# Antibody substitutions against a bacterial quercetin dioxygenase-like cupin

Target cupin family protein: MPDVATALANVPDHEIEQTSWGRLVWMVSGRLGNSTTMTVGRCYIEPGQHNPRHYHPNCDEVLHVLRGTIEHSFDDDSVRMSAGDTISIPQGVFHNARNVGPDTAVFVISFSSADRQVVGED

Starting antibody Fv: VH: QVQLVQSGAEVKKPGASVKVSCETSGYNFKGYAISWVRQAPGHGLEWMGWILPISGYTNYAQKLQGRVTMTTDTSTSTAYMELRSLRSDDTAVYYCAREYYFSSSLAYWGQGTLVTVSS VL: DIQMTQSPSSVSASVGDRVTITCRASQGIGNFLAWFQHKPGKAPKLLIYAADTLQSGVPSRFSGSGSGTDFTLTISSLQPEDFATYYCQQDYTGPPTFGQGTRLEIK

Predicted complex (target, then binder):
Amino acid sequence: MPDVATALANVPDHEIEQTSWGRLVWMVSGRLGNSTTMTVGRCYIEPGQHNPRHYHPNCDEVLHVLRGTIEHSFDDDSVRMSAGDTISIPQGVFHNARNVGPDTAVFVISFSSADRQVVGED
Amino acid sequence: QVQLVQSGAEVKKPGASVKVSCETSGYNFKGYAISWVRQAPGHGLEWMGWILPISGYTNYAQKLQGRVTMTTDTSTSTAYMELRSLRSDDTAVYYCAREYYFSSSLAYWGQGTLVTVSS
Amino acid sequence: DIQMTQSPSSVSASVGDRVTITCRASQGIGNFLAWFQHKPGKAPKLLIYAADTLQSGVPSRFSGSGSGTDFTLTISSLQPEDFATYYCQQDYTGPPTFGQGTRLEIK
């Protein structure tokens, strides 16, 4: 039986991915060795910046906003999201987030695969 | 290939309006912001504002607020910039530019549209 | 608004020279700094984004460095086609302002 100390030990082993628009902090993944079924991370997008449009060929994504305001594209539509808002993004849907607020936008992202794949629009 | 092709040069009198078009091709028009930038003779580049075509959201430079309107027509993949109440110091080359795939940096530019405001 | 101050305002140089242009932001902007080349009668051309990342198709003689408030564009060996005006632009917050430009002229 797993104990709480084993389950919690995953927090210190974050993997940080710096980008031209902000950063991704990976907390749970197959690569980290702490899940065989899920990926969970935290995304930071700086004011006026956006991540590239992409889709996931192998998983769904859930995105939950912790701070800030984003314009989130969803194929050829979009929705404005702020703290407390959640979106479910099916496998194969093109999407990205643009920070339309004045402060760093922060959100949790989770995926239904431990080995999330990414395909860019370009 | 990403291309931005702008409408031709315009000559206007003070007090008139001008509407410059920017027809885009080679990419998903809705997915990327379009900025407008101008350069007056003897001056540097001046950012005017941007529009996000997927939502219609706009952000204008404060000094132009109230005089500029940016719009899009998604059926023709065309962005528009209208500047009203023209003054002689609005004489400039006007550019449209698309943000880069990996960042908000302006990677793709139209050829420029000269707008001359004279009496 | 964030002011971007370029130095020098102009520089006279010969083909083959190394040239350094600086850009200072009035507040910290992280790495959210782009460099553009602009020739009369042509559209501006993106050279560098995210302070140090070379845009696709731009020659490797161009490089960028810096973060926070102080940034540098370096051309390691000038070519005839490099004579132009160079602009920095912050795209961190507020209106994405340009520096006043640096003219690079043939000596």

The site comprised loops around S20, E46–R53 and E121–D122, plus a mostly strand surface bearing E71, S78, R80 and R98. H: and L: mark the antibody's heavy and light chains, numbered sequentially, and unprefixed residues belong to the target. All structures and binding effects were computed, not measured. The baseline means the best design so far.

## Contacts around Q49, E71 and R98

The first mutant was H:K30→N/L:Y49→L/L:D91→N. The lysine had hydrogen-bonded to the D76 backbone, the tyrosine had rested against S20, and the aspartate had hydrogen-bonded to Q49. The predicted effect was much weaker binding. No reliable pose emerged, so the cause was unclear, though asparagine may lack lysine's reach.

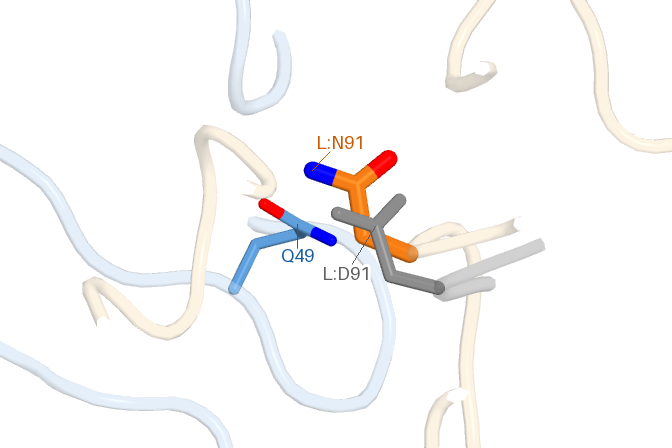
L:D91→N beside Q49, overlaid on the baseline pose, with the old side chain gray, the new one orange and target residues blue. The close-ups each come from a single predicted structure, whose polar contacts are dashed; the text counts only contacts that most of the models share.

In H:L52→V/L:Y49→F, the leucine had packed against E71 and R98, and the tyrosine against S20. The computed verdict was severe impairment. The complex could not be placed with confidence; perhaps valine was too short to span E71 and R98.

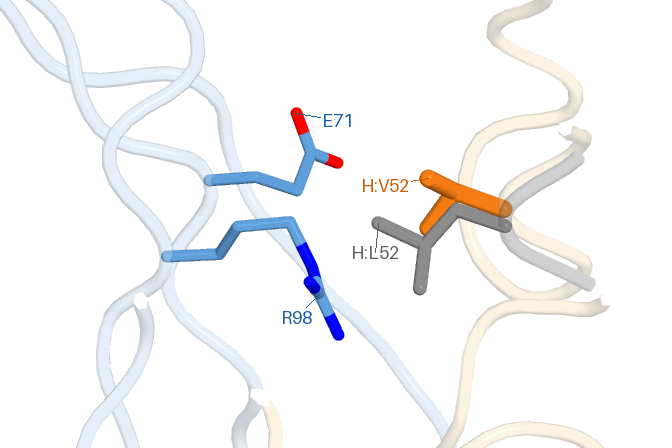
H:L52→V with E71 and R98, overlaid on the baseline pose.

H:A33→Y/H:R98→H replaced residues that had only grazed the target's R98 and D122, respectively. It greatly weakened predicted binding. Those faint contacts explain little, but tyrosine may have been too bulky for an alanine's space.

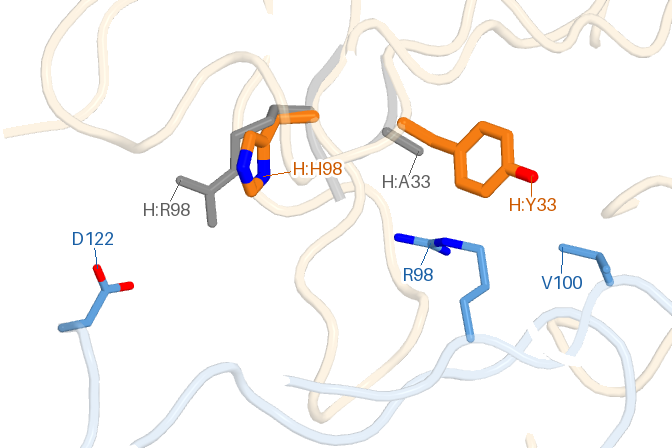
H:A33→Y/H:R98→H near the target's R98, V100 and D122, overlaid on the baseline pose.

## CDR-H3 and its neighbors

Next came H:A33→P/H:F102→L/L:D91→Q. Besides the contacts with R98 and Q49, this involved a phenylalanine that lay against P52 and bonded to S20 through its backbone. The model marked this mutant as binding far more weakly, with an uncertain pose. Proline could have strained CDR-H1, although any of the three might have been responsible.

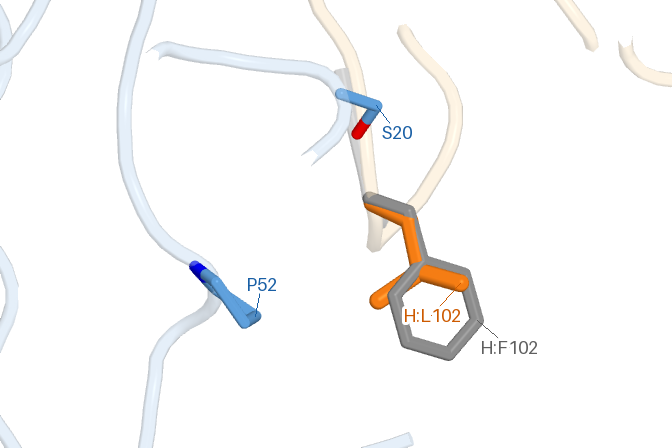
H:F102→L with S20 and P52.

H:E99→D/H:Y100→L/L:A50→Y altered two hydrogen-bond partners of H50 and an alanine touching S20. The glutamate had also formed a salt bridge with R98. These substitutions made the antibody bind much worse in the prediction, and left no dependable pose. Aspartate keeps the charge but is one carbon shorter, possibly too short to serve both H50 and R98.

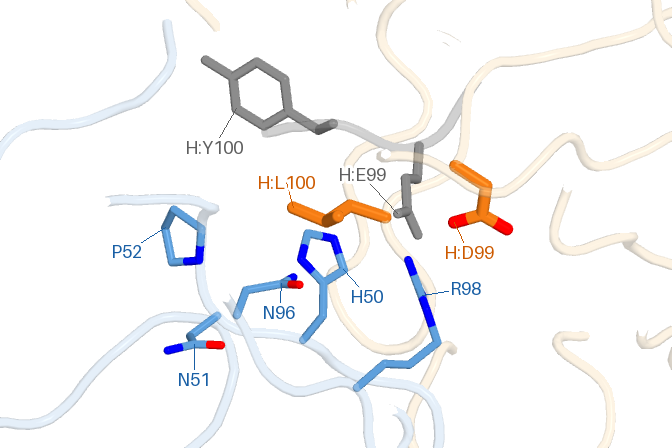
H:E99→D/H:Y100→L near H50, P52 and R98, overlaid on the baseline pose.

In H:S103→G/L:F32→I/L:D91→N, the serine's backbone had bonded to H50, the phenylalanine had covered W21, E46 and Q49, and the aspartate had held Q49. The mutant was predicted to fall far behind the baseline. Its geometry was unresolved, but glycine may have loosened the loop, and isoleucine lacks a ring's broad face.

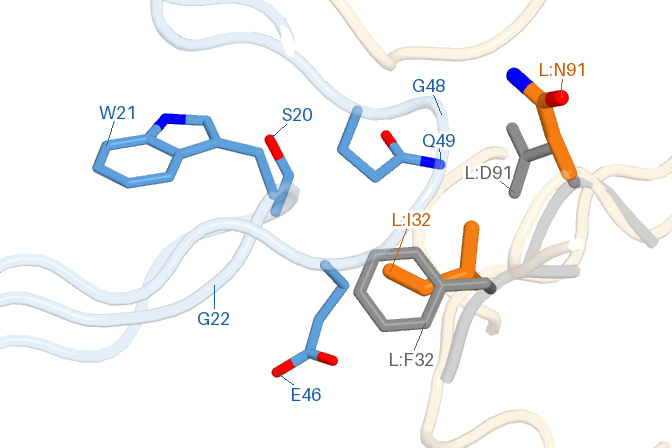
L:F32→I/L:D91→N near W21, E46 and Q49, overlaid on the baseline pose.

## The strands and flanking loops

H:L52→Q/H:I54→M/H:S103→M changed the residues facing E71 and R98, S73 and D76–S78, and H50, respectively. The expected effect was a large loss of binding. No convincing complex formed; three long, flexible side chains may have fitted less snugly.

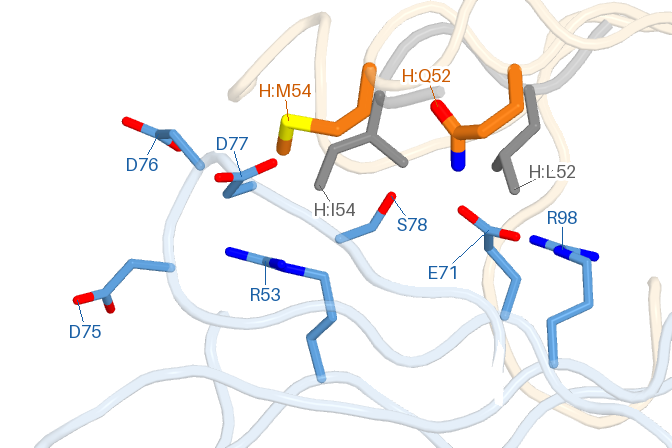
H:L52→Q/H:I54→M near E71, D76–S78 and R98, overlaid on the baseline pose.

With H:G31→R/H:Y101→I, the glycine had brushed R53, while the tyrosine had packed on P52 and D122 and bonded to the R53 backbone. The modelled verdict was heavy impairment, without a trustworthy pose. Arginine may have repelled R53, and isoleucine offers neither ring nor hydroxyl.

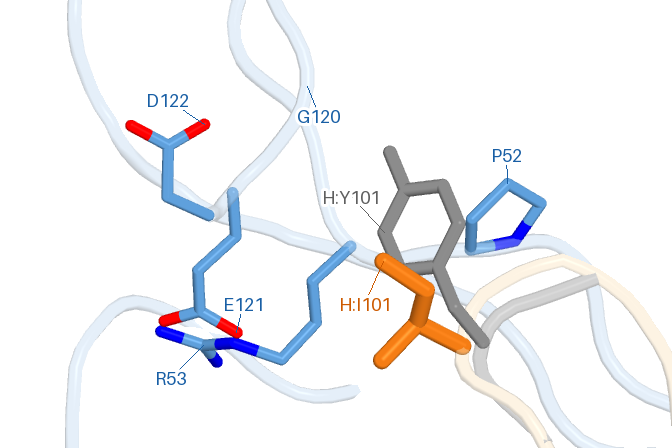
H:Y101→I with P52, R53 and D122.

H:W50→Q/H:F102→H/L:Y49→L replaced aromatics lying against R98, P52 and S20, respectively. It sharply weakened computed binding. The pose was too doubtful to show why, though losing several packing surfaces together was a plausible cause.

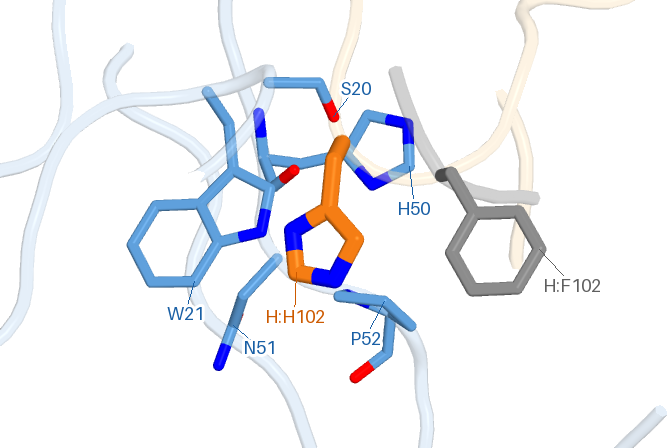
H:F102→H near S20 and P52, overlaid on the baseline pose.

In H:S55→Q/H:Y57→E/L:Y92→K, the heavy-chain tyrosine had packed on R80 and V100. The serine had skimmed E71 and S78, and the light-chain tyrosine E46 and P47. The prediction classed this as a far weaker binder, with no settled orientation. A charged glutamate may have suited nonpolar V100 poorly.

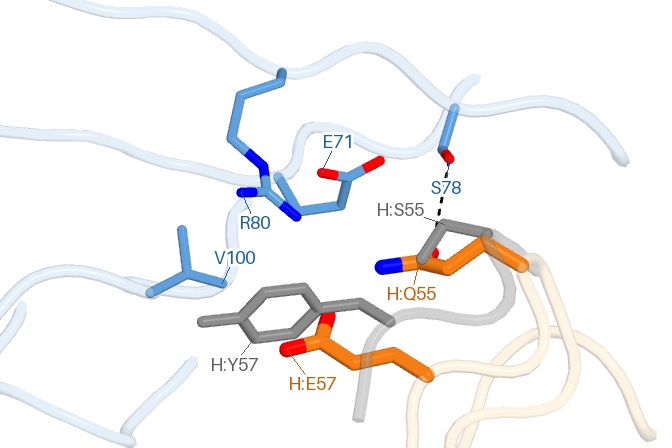
H:S55→Q/H:Y57→E with E71, S78, R80 and V100.

H:I54→V/L:F32→Y/L:D91→N made conservative changes against S73 and D76–S78, the W21 patch, and Q49. They made modelled binding much worse, and no firm pose was found. Every mutant altering L:D91 had now fared badly, which hinted that its carboxylate mattered, but it never changed alone.

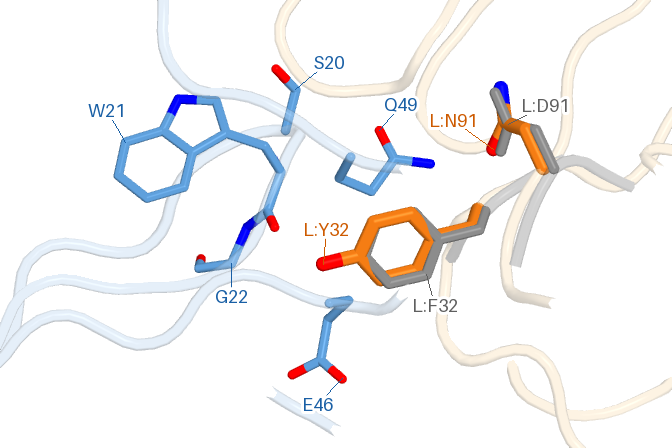
L:F32→Y/L:D91→N near W21, E46 and Q49, overlaid on the baseline pose.

## The S20 loop and P47

H:F102→D/L:N31→F/L:T93→G replaced the phenylalanine at S20 and P52, an asparagine scarcely reaching T19, and a threonine packed on P47. It came out ahead in the prediction and became the baseline.

H:D102 kept the backbone bond and P52 contact while adding a side-chain hydrogen bond to S20. L:F31 packed on T19 and S20, and L:G93 made no lasting contact. The backbone of H:Y101 gained a bond to H50 as H:S103 lost its own, and the H:Y101 bond to R53 disappeared. A better grip around S20 probably helped, since a carboxylate accepts hydrogen bonds well and a ring adds surface, though neither was tested alone.

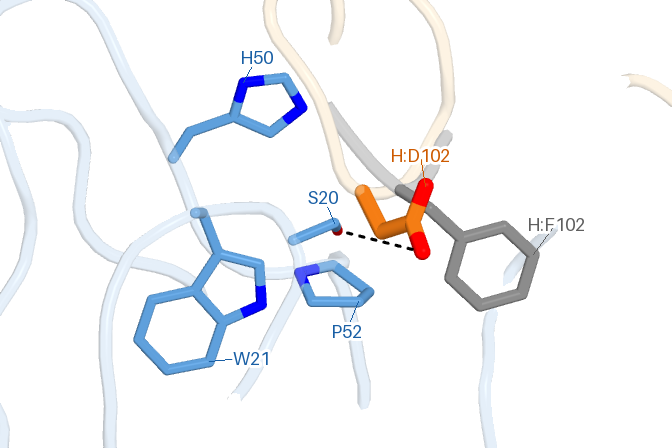
H:F102→D with S20, W21, H50 and P52.

## CDR-H2 and the Q49 loop

On this baseline, H:L52→N/H:I54→L changed the residues packed against E71 and R98 and against D76–S78. The predicted effect was far weaker binding, with no credible pose. Asparagine may have offered too little packing surface, and leucine branches differently from isoleucine.

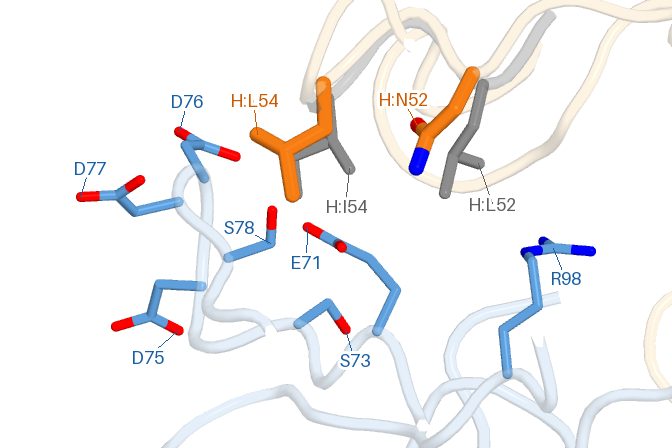
H:L52→N/H:I54→L near E71, D76–S78 and R98, overlaid on the baseline pose.

H:L52→Y/H:Y57→L changed that same leucine along with the tyrosine on R80 and V100, which by then also bonded to the V100 backbone. The computed verdict was improvement, and both substitutions were carried forward.

H:Y52 still packed on E71 and R98, while H:L57 kept only the packing on V100. H:W50 lost contact with R98, and L:G93 gained a backbone-to-backbone bond with P47. A broad ring may cover the long E71 and R98 side chains better than leucine, valine, glutamine or asparagine, though the two substitutions could not be separated.

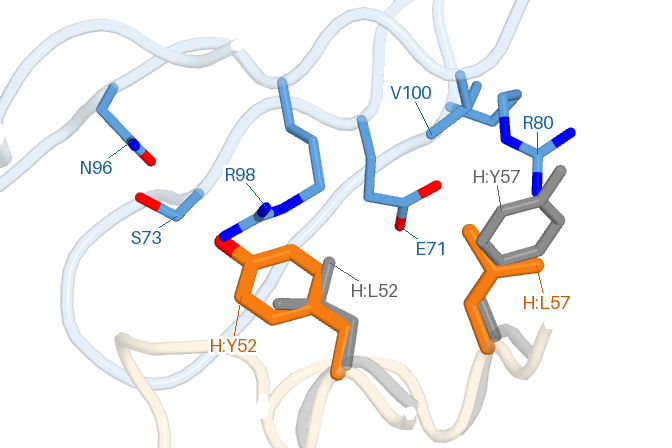
H:L52→Y/H:Y57→L with E71, R80, R98 and V100.

In H:L57→V/H:S104→N/L:F31→N, the leucine had packed on V100, the serine had made two hydrogen bonds to Q49, and the phenylalanine had lain against S20. The combination strongly weakened predicted binding, so the baseline stayed.

H:V57 lost V100 and only grazed R80, and L:N31 had no stable partner. H:N104 packed on Q49 and bonded instead to H50 and the G48 backbone. Those new bonds apparently could not offset the lost packing and Q49 bonds.

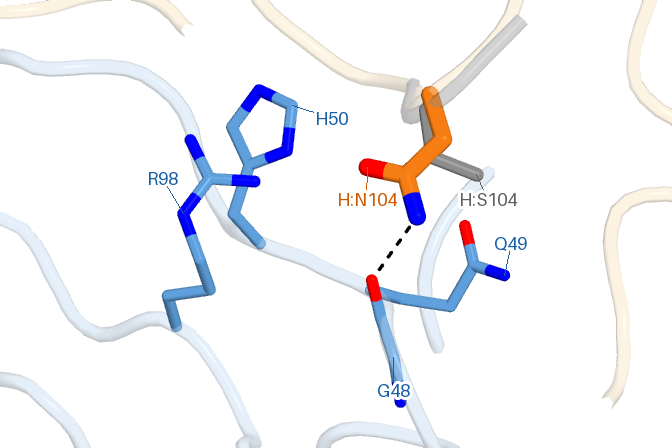
H:S104→N with G48, Q49, H50 and R98.

## What the target wants

The best design carried H:L52→Y/H:Y57→L/H:F102→D/L:N31→F/L:T93→G. It was predicted to bind better than the start, with a confidently modelled interface.

Final Fv: VH: QVQLVQSGAEVKKPGASVKVSCETSGYNFKGYAISWVRQAPGHGLEWMGWIYPISGLTNYAQKLQGRVTMTTDTSTSTAYMELRSLRSDDTAVYYCAREYYDSSSLAYWGQGTLVTVSS VL: DIQMTQSPSSVSASVGDRVTITCRASQGIGFFLAWFQHKPGKAPKLLIYAADTLQSGVPSRFSGSGSGTDFTLTISSLQPEDFATYYCQQDYGGPPTFGQGTRLEIK

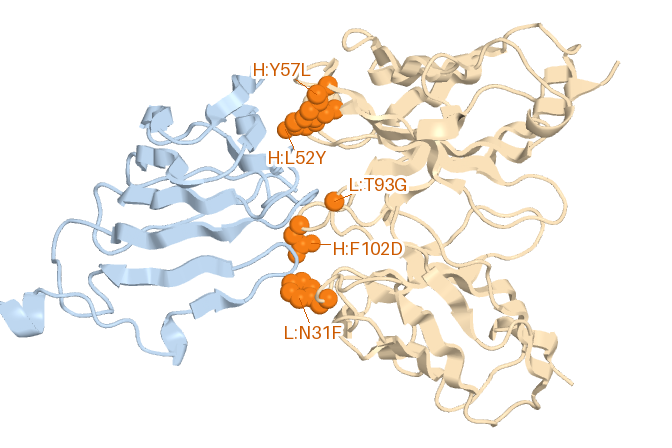
The final complex, with the target pale blue, the antibody pale orange and the changed side chains as orange spheres.

The predictions favored a hydrogen-bonded center: glutamate at H:99 reaching H50 and R98, the H:100 and H:101 backbones on H50, serine at H:104 and aspartate at L:91 on Q49, and aspartate at H:102 on S20. Around it, they favored rings at H:52 over E71 and R98, H:101 on P52, L:31 on S20 and L:32 on W21. Isoleucine at H:54 suited the D76–S78 stretch, and leucine at H:57 was long enough for V100. At the rim, H:K30 held D76, H:N28 and H:Y32 held E121, and H:R98 paired with D122.

The predictions argued against shortening H:52, H:57 or H:99, replacing H:I54, L:F32 or L:D91, and putting tyrosine or proline at H:33. Every mutant combined substitutions, so these preferences remain inferences about individual positions.